# Nanobody variants against a bacterial plasmid maintenance system killer protein

The nanobody covered a largely helical surface of its target, a bacterial plasmid maintenance system killer protein. Acidic and basic side chains lay there among alanines and a few larger hydrophobic residues, with loops and a short stretch of strand completing the site. Every structure and binding effect described here was predicted by computation rather than measured.

Target sequence: MPQKYKDKRTAKFAAGDRVKKFQAFERQAYKRLEILEAAPNKESLIALPSNHFEALSGDRKGQYSIRINDKWRICFEWTETENRPFNIEIVDYH

Starting nanobody: EVQLLESGGGLVQPGGSLRLSCAASGFPFSDTSMSWVRQAPGKGPEWVSGIGGYTGLIYYADSVKGRFTISRDNSKNTLYLQMNSLRAEDTAVYYCARGLFLSITPDNAYRGQGTLVTVSS

Predicted structure:
């Protein structure tokens, strides 16, 4: 079964725990995570310009991303049957 | 330390109302998305409602939409769930939790002890 969060660090952060690695941008990260988790469909994520929605390639083919800031993104996969994100991960993309 | 304390549960007849409260401390409540999750006897957890910390947007499971109202008072660090038109199938232990669409799992158990709601004639 697909996991909602890909790693423990992202899962802890999503539950409201402070994560030292995300501290400098945590407000931005919470806002973007909220937008992802509240999205009614993938199209709403694409339609919001500040998301900078991308379909990823290479080692991350099959994943998508939305931007937290210049260096950090939220990567995720999308289930079409339930219209929900899964394998959600906060990633350094400098 | 993070604490969440649910209260306001009890025994109520079908069609009745209850208001649940969740007193929060130990984290920046006003910036944190919050949710209500319930667990009926012998069943897995069911997400009920959530409220966004940054957007303020409110979401409900289809099973409670139109009957339940989530709200928060950031000045009191308190989350609420007003439950109206209660039905027998609403019987469960109700938990507040940090996060918008979280279900209760061992890894996400930053929830209170819960408050029991029993809807019965």
């Amino acid at each position: 079964m697909p996991q909602k969060y890909k790693d423990k660090r992202t899962a802890k952060f999503a539950a409201g725990d402070r994560v030292k690695k995300f501290q400098a941008f945590e407000r931005q990260a919470y806002k973007r995570l909220e937008i992802l988790e509240a999205a009614p469909n993938k199209e709403s994520l694409i339609a919001l310009p500040s998301n900078h929605f991308e379909a990823l390639s290479g080692d991350r083919k099959g994943q998508y991303s939305i931007r937290i800031n210049d260096k950090w993104r939220i990567c995720f996969e999308w289930t079409e049957t339930e219209n929900r994100p899964f394998n959600i991960e906060i990633v350094d993309y400098h | 330390e993070v604490q969440l304390l649910e209260s306001g549960g009890g025994l109520v007849q079908p069609g009745g109302s209850l208001r649940l409260s969740c007193a929060a401390s130990g984290f920046p409540f006003s910036d944190t998305s919050m949710s209500w999750v319930r667990q009926a006897p012998g069943k897995g957890p069911e997400w009920v409602s959530g409220i966004g910390g940054y957007t303020g947007l409110i979401y409900y499971a289809d099973s409670v939409k139109g009957r339940f109202t989530i709200s928060r008072d950031n000045s009191k660090n308190t989350l609420y769930l007003q439950m109206n038109s209660l039905r027998a199938e609403d019987t469960a232990v109700y938990y507040c939790a940090r996060g918008l669409f979280l279900s209760i799992t061992p890894d996400n158990a930053y929830r209170g002890q819960g408050t029991l709601v029993t809807v019965s004639s």

Residues are numbered sequentially along each chain, without an antibody numbering scheme. In the binder's CDR2 loop, Y54 lay against target R27, Y30 and K31, the Y54 backbone and T55 hydrogen-bonded to target E34, and Y59 rested on target A38. In CDR3, R98 engaged target A15 and D17, while F101 met target E37. Each trial edited the incumbent, the best design so far, and was compared with it.

## Trial 1: R98S

R98S, in CDR3, was predicted to be very harmful. The arginine had packed against target A15, hydrogen-bonded to its backbone and formed a salt bridge with target D17. With serine, the nanobody could not be placed reliably, probably because a short, neutral side chain offers neither the reach nor the charge for those contacts. The start remained the incumbent.

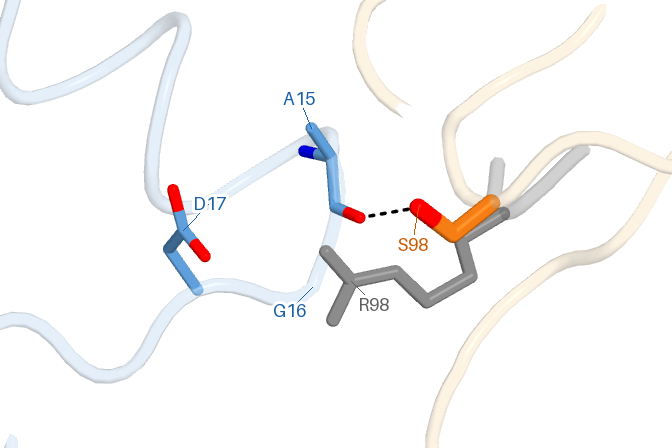
R98S beside target A15, G16 and D17, with the old side chain in gray, the new one in orange and target residues in blue. Dashes in these pictures mark polar contacts in a single prediction; the text goes by what most predictions agree on, which may be fewer bonds.

## Trial 2: D31Y

Predicted affinity was lower with D31Y in CDR1, and the edit was dropped. The aspartate had made no lasting contact with the target, yet a bulky aromatic in its place left the pose uncertain. The contacts did not explain the loss.

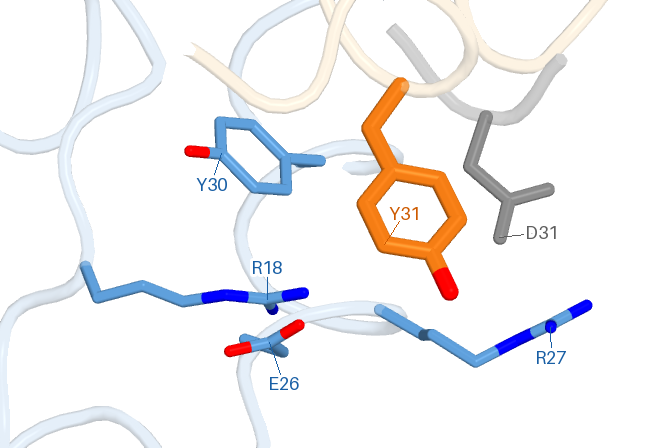
D31Y with target R18, E26, R27 and Y30.

## Trial 3: Y59N

Y59N, in CDR2, gave much higher predicted affinity and became the incumbent. Where the tyrosine had rested on target A38, asparagine only grazed target E37 and A38. New packing appeared elsewhere: binder T55 on target K31, binder L57 on target I35 and binder L100 on target E34. Binder R98 lost its packing against target A15. Removing the large ring may have let the surrounding residues settle closer to the helix.

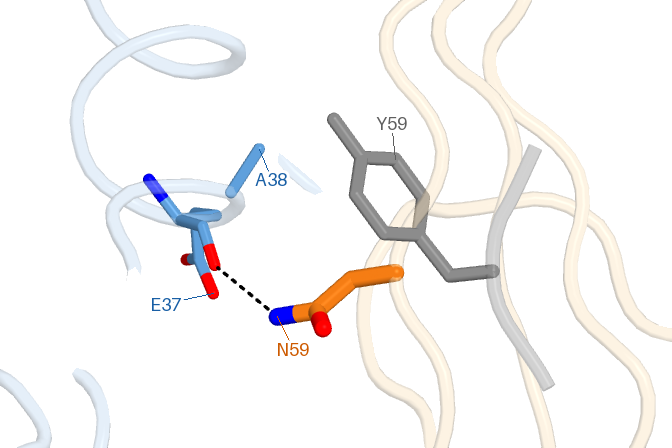
Y59N next to target E37 and A38.

## Trial 4: Y54F+F101L

The pair Y54F+F101L was predicted to be harmful and was not kept. Binder F54 preserved the packing against target R27, Y30 and K31 and the backbone hydrogen bond to target E34. Binder F101 had lain against target K4 and R84 in the incumbent, whereas leucine found no stable partner. A new hydrogen bond joined binder R98 to the backbone of target G16. The lost aromatic packing was a plausible cost, but neither edit was tested alone.

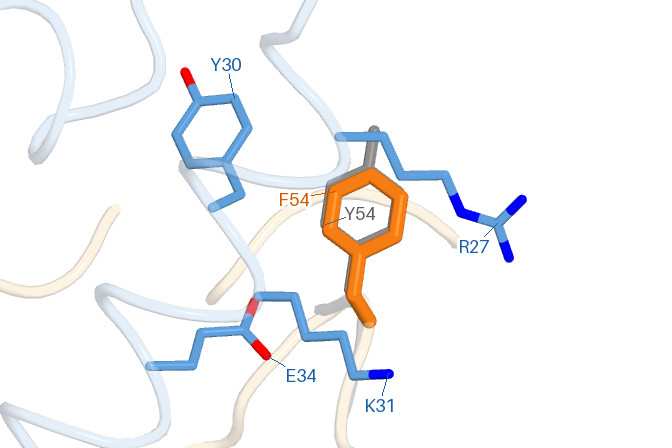
Y54F among target R27, Y30, K31 and E34.

## Trial 5: R98M+I104D

With R98M+I104D, both in CDR3, predicted affinity was far lower, and the incumbent stood. Binder R98 had contacted target A15, G16 and D17, while binder I104 had only brushed target K4. The variant had no dependable pose. Methionine is long but cannot form a salt bridge, which suggested that length was not enough here, although the new aspartate may also have contributed.

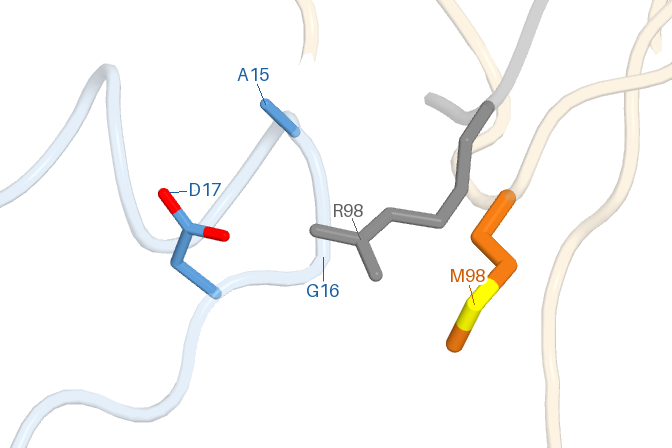
R98M beside target A15, G16 and D17.

## Trial 6: G52P+L100I

G52P+L100I was predicted to be strongly harmful and was discarded. In CDR2, G52 had lightly touched target E34, and in CDR3, L100 had packed against target L33, E34 and E37. No convincing complex emerged after the edits. Proline restricts the backbone and isoleucine branches close to it, so either could have distorted a loop facing the helix.

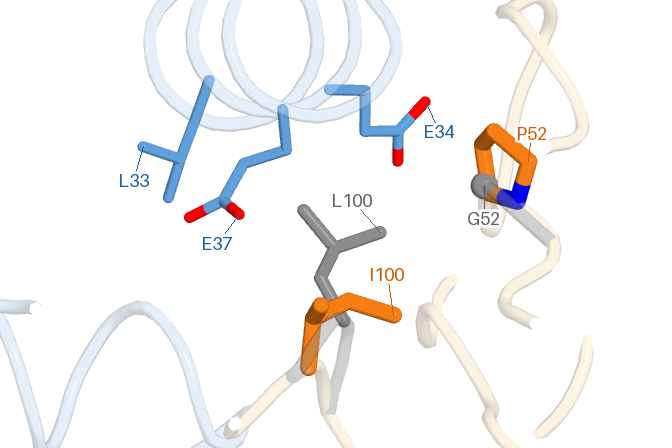
L100I and G52P, laid onto the earlier design's pose, with target L33, E34 and E37.

## Trial 7: G53N+R98K

Predicted affinity was much lower for G53N+R98K, leaving the incumbent unchanged. The backbone of binder G53 had hydrogen-bonded to target E34, and binder R98 had held the target A15 backbone and D17. The variant's placement was unreliable. Lysine keeps the charge but lacks arginine's flat array of hydrogen-bond donors, and asparagine may have strained a CDR2 turn suited to glycine. The two effects could not be separated.

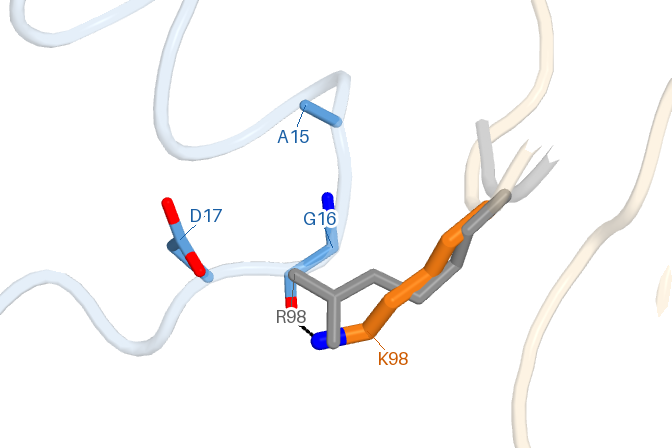
R98K near target A15, G16 and D17.

## Trial 8: Y54F+F101N

Y54F+F101N was predicted to be harmful, so neither edit was carried forward. Binder F54 again reproduced the tyrosine's contacts, while binder N101 kept target K4 but lost target R84. Both this trial and trial 4 removed the ring at position 101, but both also removed the hydroxyl at position 54, so either change could have been responsible.

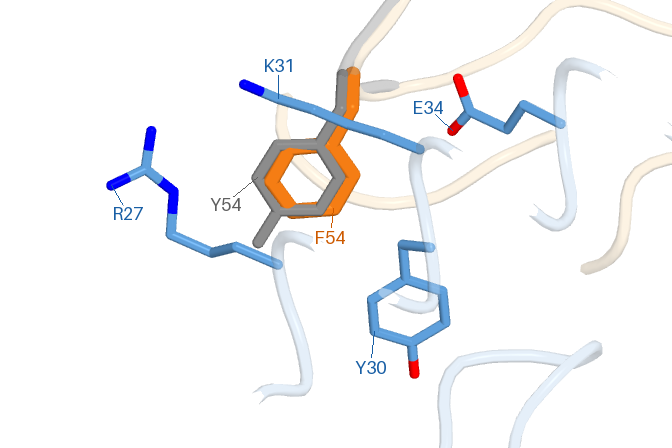
Y54F with target R27, Y30, K31 and E34.

## Trial 9: S33R

The CDR1 edit S33R gave far lower predicted affinity and was rejected. Serine had hydrogen-bonded to target E34, and arginine formed a salt bridge with target E37 instead. Binder N59 gained packing against target A38, but binder Y54 lost target K31 and binder F101 lost target R84. The long side chain apparently shifted the interface, at a cost that the new charge pair did not repay.

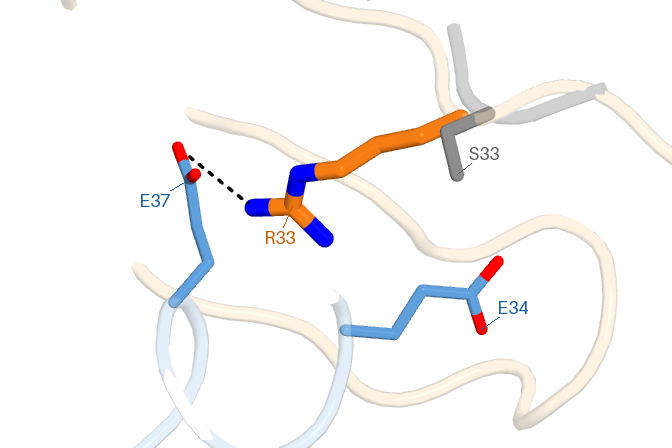
S33R with target E34 and E37.

## Trial 10: Y54W

Y54W was predicted to be very harmful, and the tyrosine stayed. Its ring had fitted against target R27, Y30 and K31 while its backbone bonded to target E34. Tryptophan left no well-defined pose. Since phenylalanine had preserved those contacts, the site seemed to accommodate a single ring more readily than the larger indole.

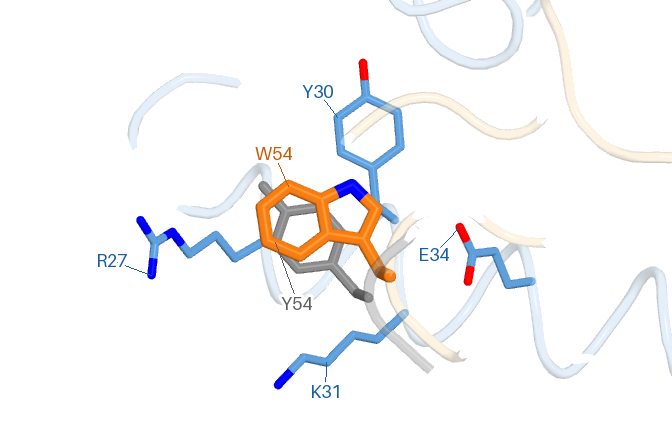
Y54W among target R27, Y30, K31 and E34.

## Trial 11: T55R+F101Y

For T55R+F101Y, predicted affinity was much lower, and the incumbent was retained. Binder T55 had packed against target K31 and E34, bonding to the glutamate through both backbone and side chain, and binder F101 had leaned on target K4 and R84. The variant could not be positioned with confidence. Arginine removed a compact hydrogen-bonding group and brought positive charge near target K31, a plausible liability, though the added hydroxyl at binder position 101 could also have mattered.

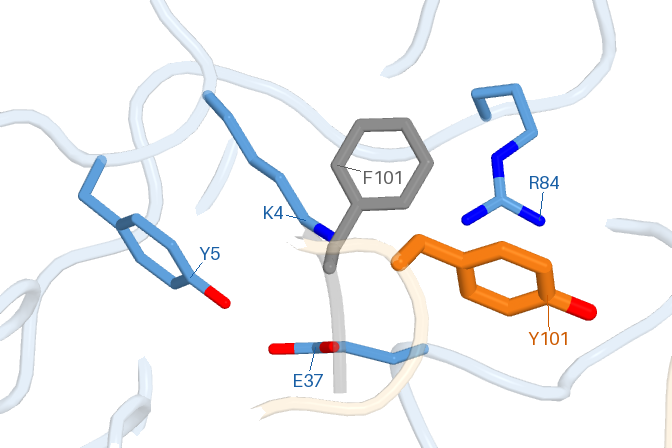
F101Y beside target K4, Y5, E37 and R84.

## Trial 12: I104G+D107S

The CDR3 pair I104G+D107S was predicted to be harmful and was set aside. Glycine lost the isoleucine's faint contact with target K4, and binder position 107 had no persistent partner before or after. Such small contact changes explained little, although the loop may have become more flexible.

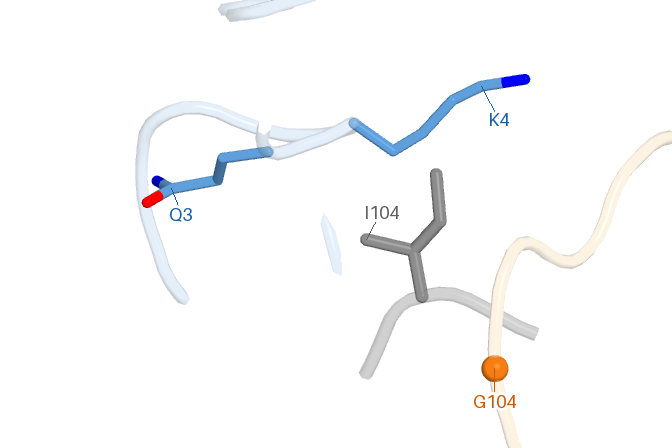
I104G near target Q3 and K4.

## Trial 13: F101H+A109I

F101H+A109I, also in CDR3, was predicted to be helpful, and both edits entered the incumbent. Binder F101 had packed against target K4 and R84, while histidine packed against target K4 and E37. A polar ring could suit these charged neighbours. Binder position 109 made no regular target contact as either residue, so any effect there was presumably indirect. Neither edit could be credited alone.

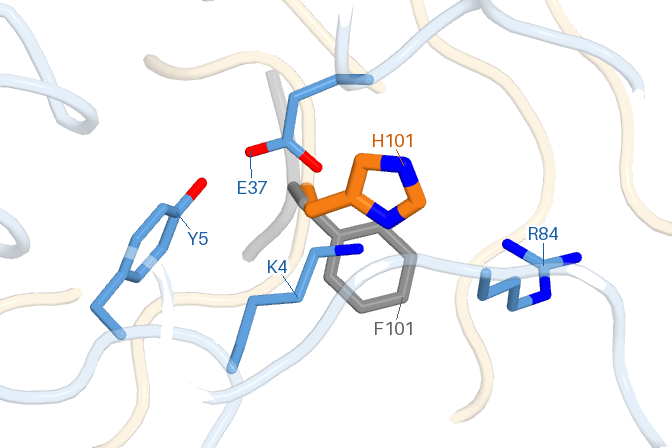
F101H with target K4, Y5, E37 and R84.

## Trial 14: L100F

Predicted affinity was higher with L100F, which was carried forward. The leucine had lain on target E34 and E37, and phenylalanine lay farther along the helix, on E37 and A38. Binder N59 gained a hydrogen bond to the backbone of target A38, while binder R98 stopped packing against target G16. The small target alanine probably left room for a flat ring to sit close to the helix.

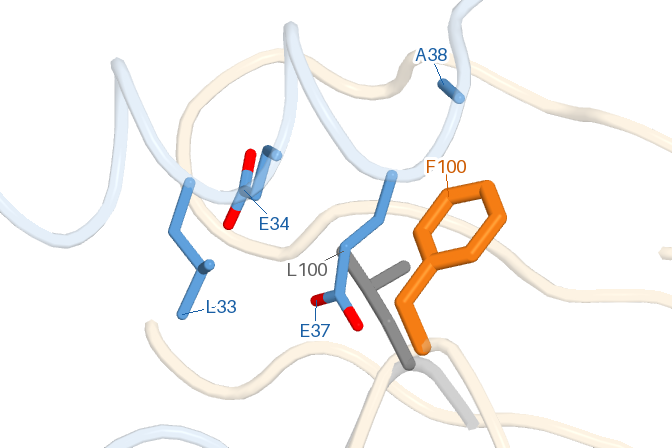
L100F alongside target L33, E34, E37 and A38.

## Trial 15: G52E+F100E

G52E+F100E was predicted to be severely harmful and was not retained. Binder G52 had sat just within reach of target E34, and binder F100 had covered target E37 and A38. With the glutamates, no trustworthy pose was found. Repulsion from the acidic helix face was a likely cause, along with crowding at position 52 or loss of the ring at position 100.

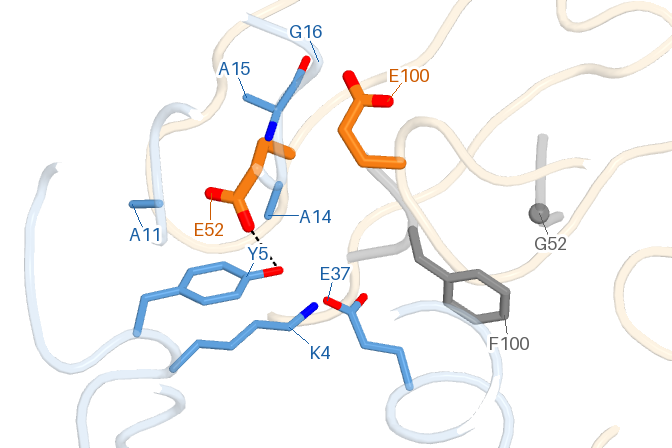
F100E and G52E with target residues including K4, Y5, A15 and E37.

## Trial 16: P28T+H101F

P28T+H101F gave higher predicted affinity and became the incumbent. Position 28, in CDR1, had no sustained target contact either way. Binder H101 had packed against target K4 and E37 and hydrogen-bonded to the E37 backbone. Phenylalanine gave up that bond but spread across target K4, E37, R84 and P85, and binder N59 gained a hydrogen bond to the backbone of target A39.

Opposite swaps at position 101 had thus each accompanied a predicted gain. The neighbouring binder F100 may have changed which ring fitted best, or the partner edits may have supplied the gains.

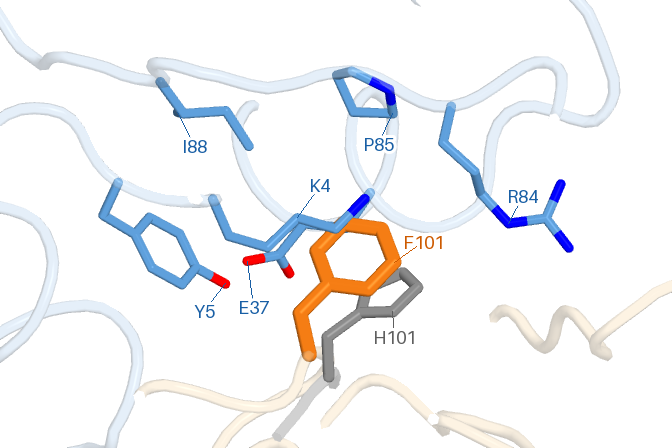
H101F among target K4, Y5, E37, R84, P85 and I88.

## Trial 17: N59D+S103R

N59D+S103R was predicted to be very harmful, and the incumbent held. Binder N59 had packed against target A38 and hydrogen-bonded to the backbone of A38 and A39. Aspartate exchanged those contacts for a salt bridge with target R84. Binder position 103 touched target Y5 as either serine or arginine, while binder F101 lost target P85. Aspartate's side chain cannot donate hydrogen bonds to backbone carbonyls as an amide can, which may explain the result, though S103R could have shared in it.

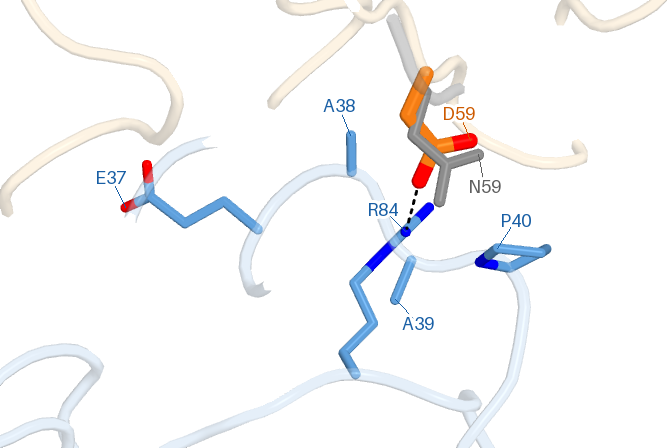
N59D with target E37, A38, A39, P40 and R84.

## The best design: P28T+Y59N+L100F+A109I

The incumbent from trial 16 ranked highest, with a confidently modelled interface and much higher predicted affinity than the start. Its framework also reached the site, with binder W47 packing against target R84 and the backbone of binder Y60 hydrogen-bonding to it.

Final nanobody: EVQLLESGGGLVQPGGSLRLSCAASGFTFSDTSMSWVRQAPGKGPEWVSGIGGYTGLINYADSVKGRFTISRDNSKNTLYLQMNSLRAEDTAVYYCARGFFLSITPDNIYRGQGTLVTVSS

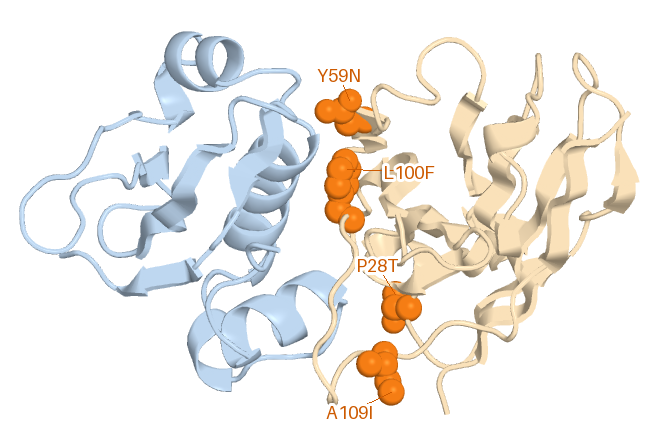
The final complex, with the target in pale blue, the binder in pale orange and the side chains that differ from the start as orange spheres.

## What this target wants from a binder

The predictions favored compact residues around target E34, which took hydrogen bonds from binder S33 and T55 and from the backbone of binder G53 and Y54. They favored tyrosine at binder position 54, against target R27, Y30 and K31, and arginine at position 98, opposite target D17. Every variant lacking that arginine fared far worse, although only serine was tested alone.

Near target A38, single edits supported a small neutral amide at binder position 59 and phenylalanine at position 100. Binder position 101 did best with phenylalanine or histidine beside target K4, on evidence from paired edits only.

The predictions disfavored arginine at binder position 33, tryptophan at 54 and tyrosine at 31. Paired edits also argued against replacing binder G52, G53 or T55, and against acidic side chains facing the target helix from E34 to A38. Variants that traded existing hydrogen bonds for a new salt bridge had much lower predicted affinity, so a close fit along this helix appeared to matter more than added charge pairs.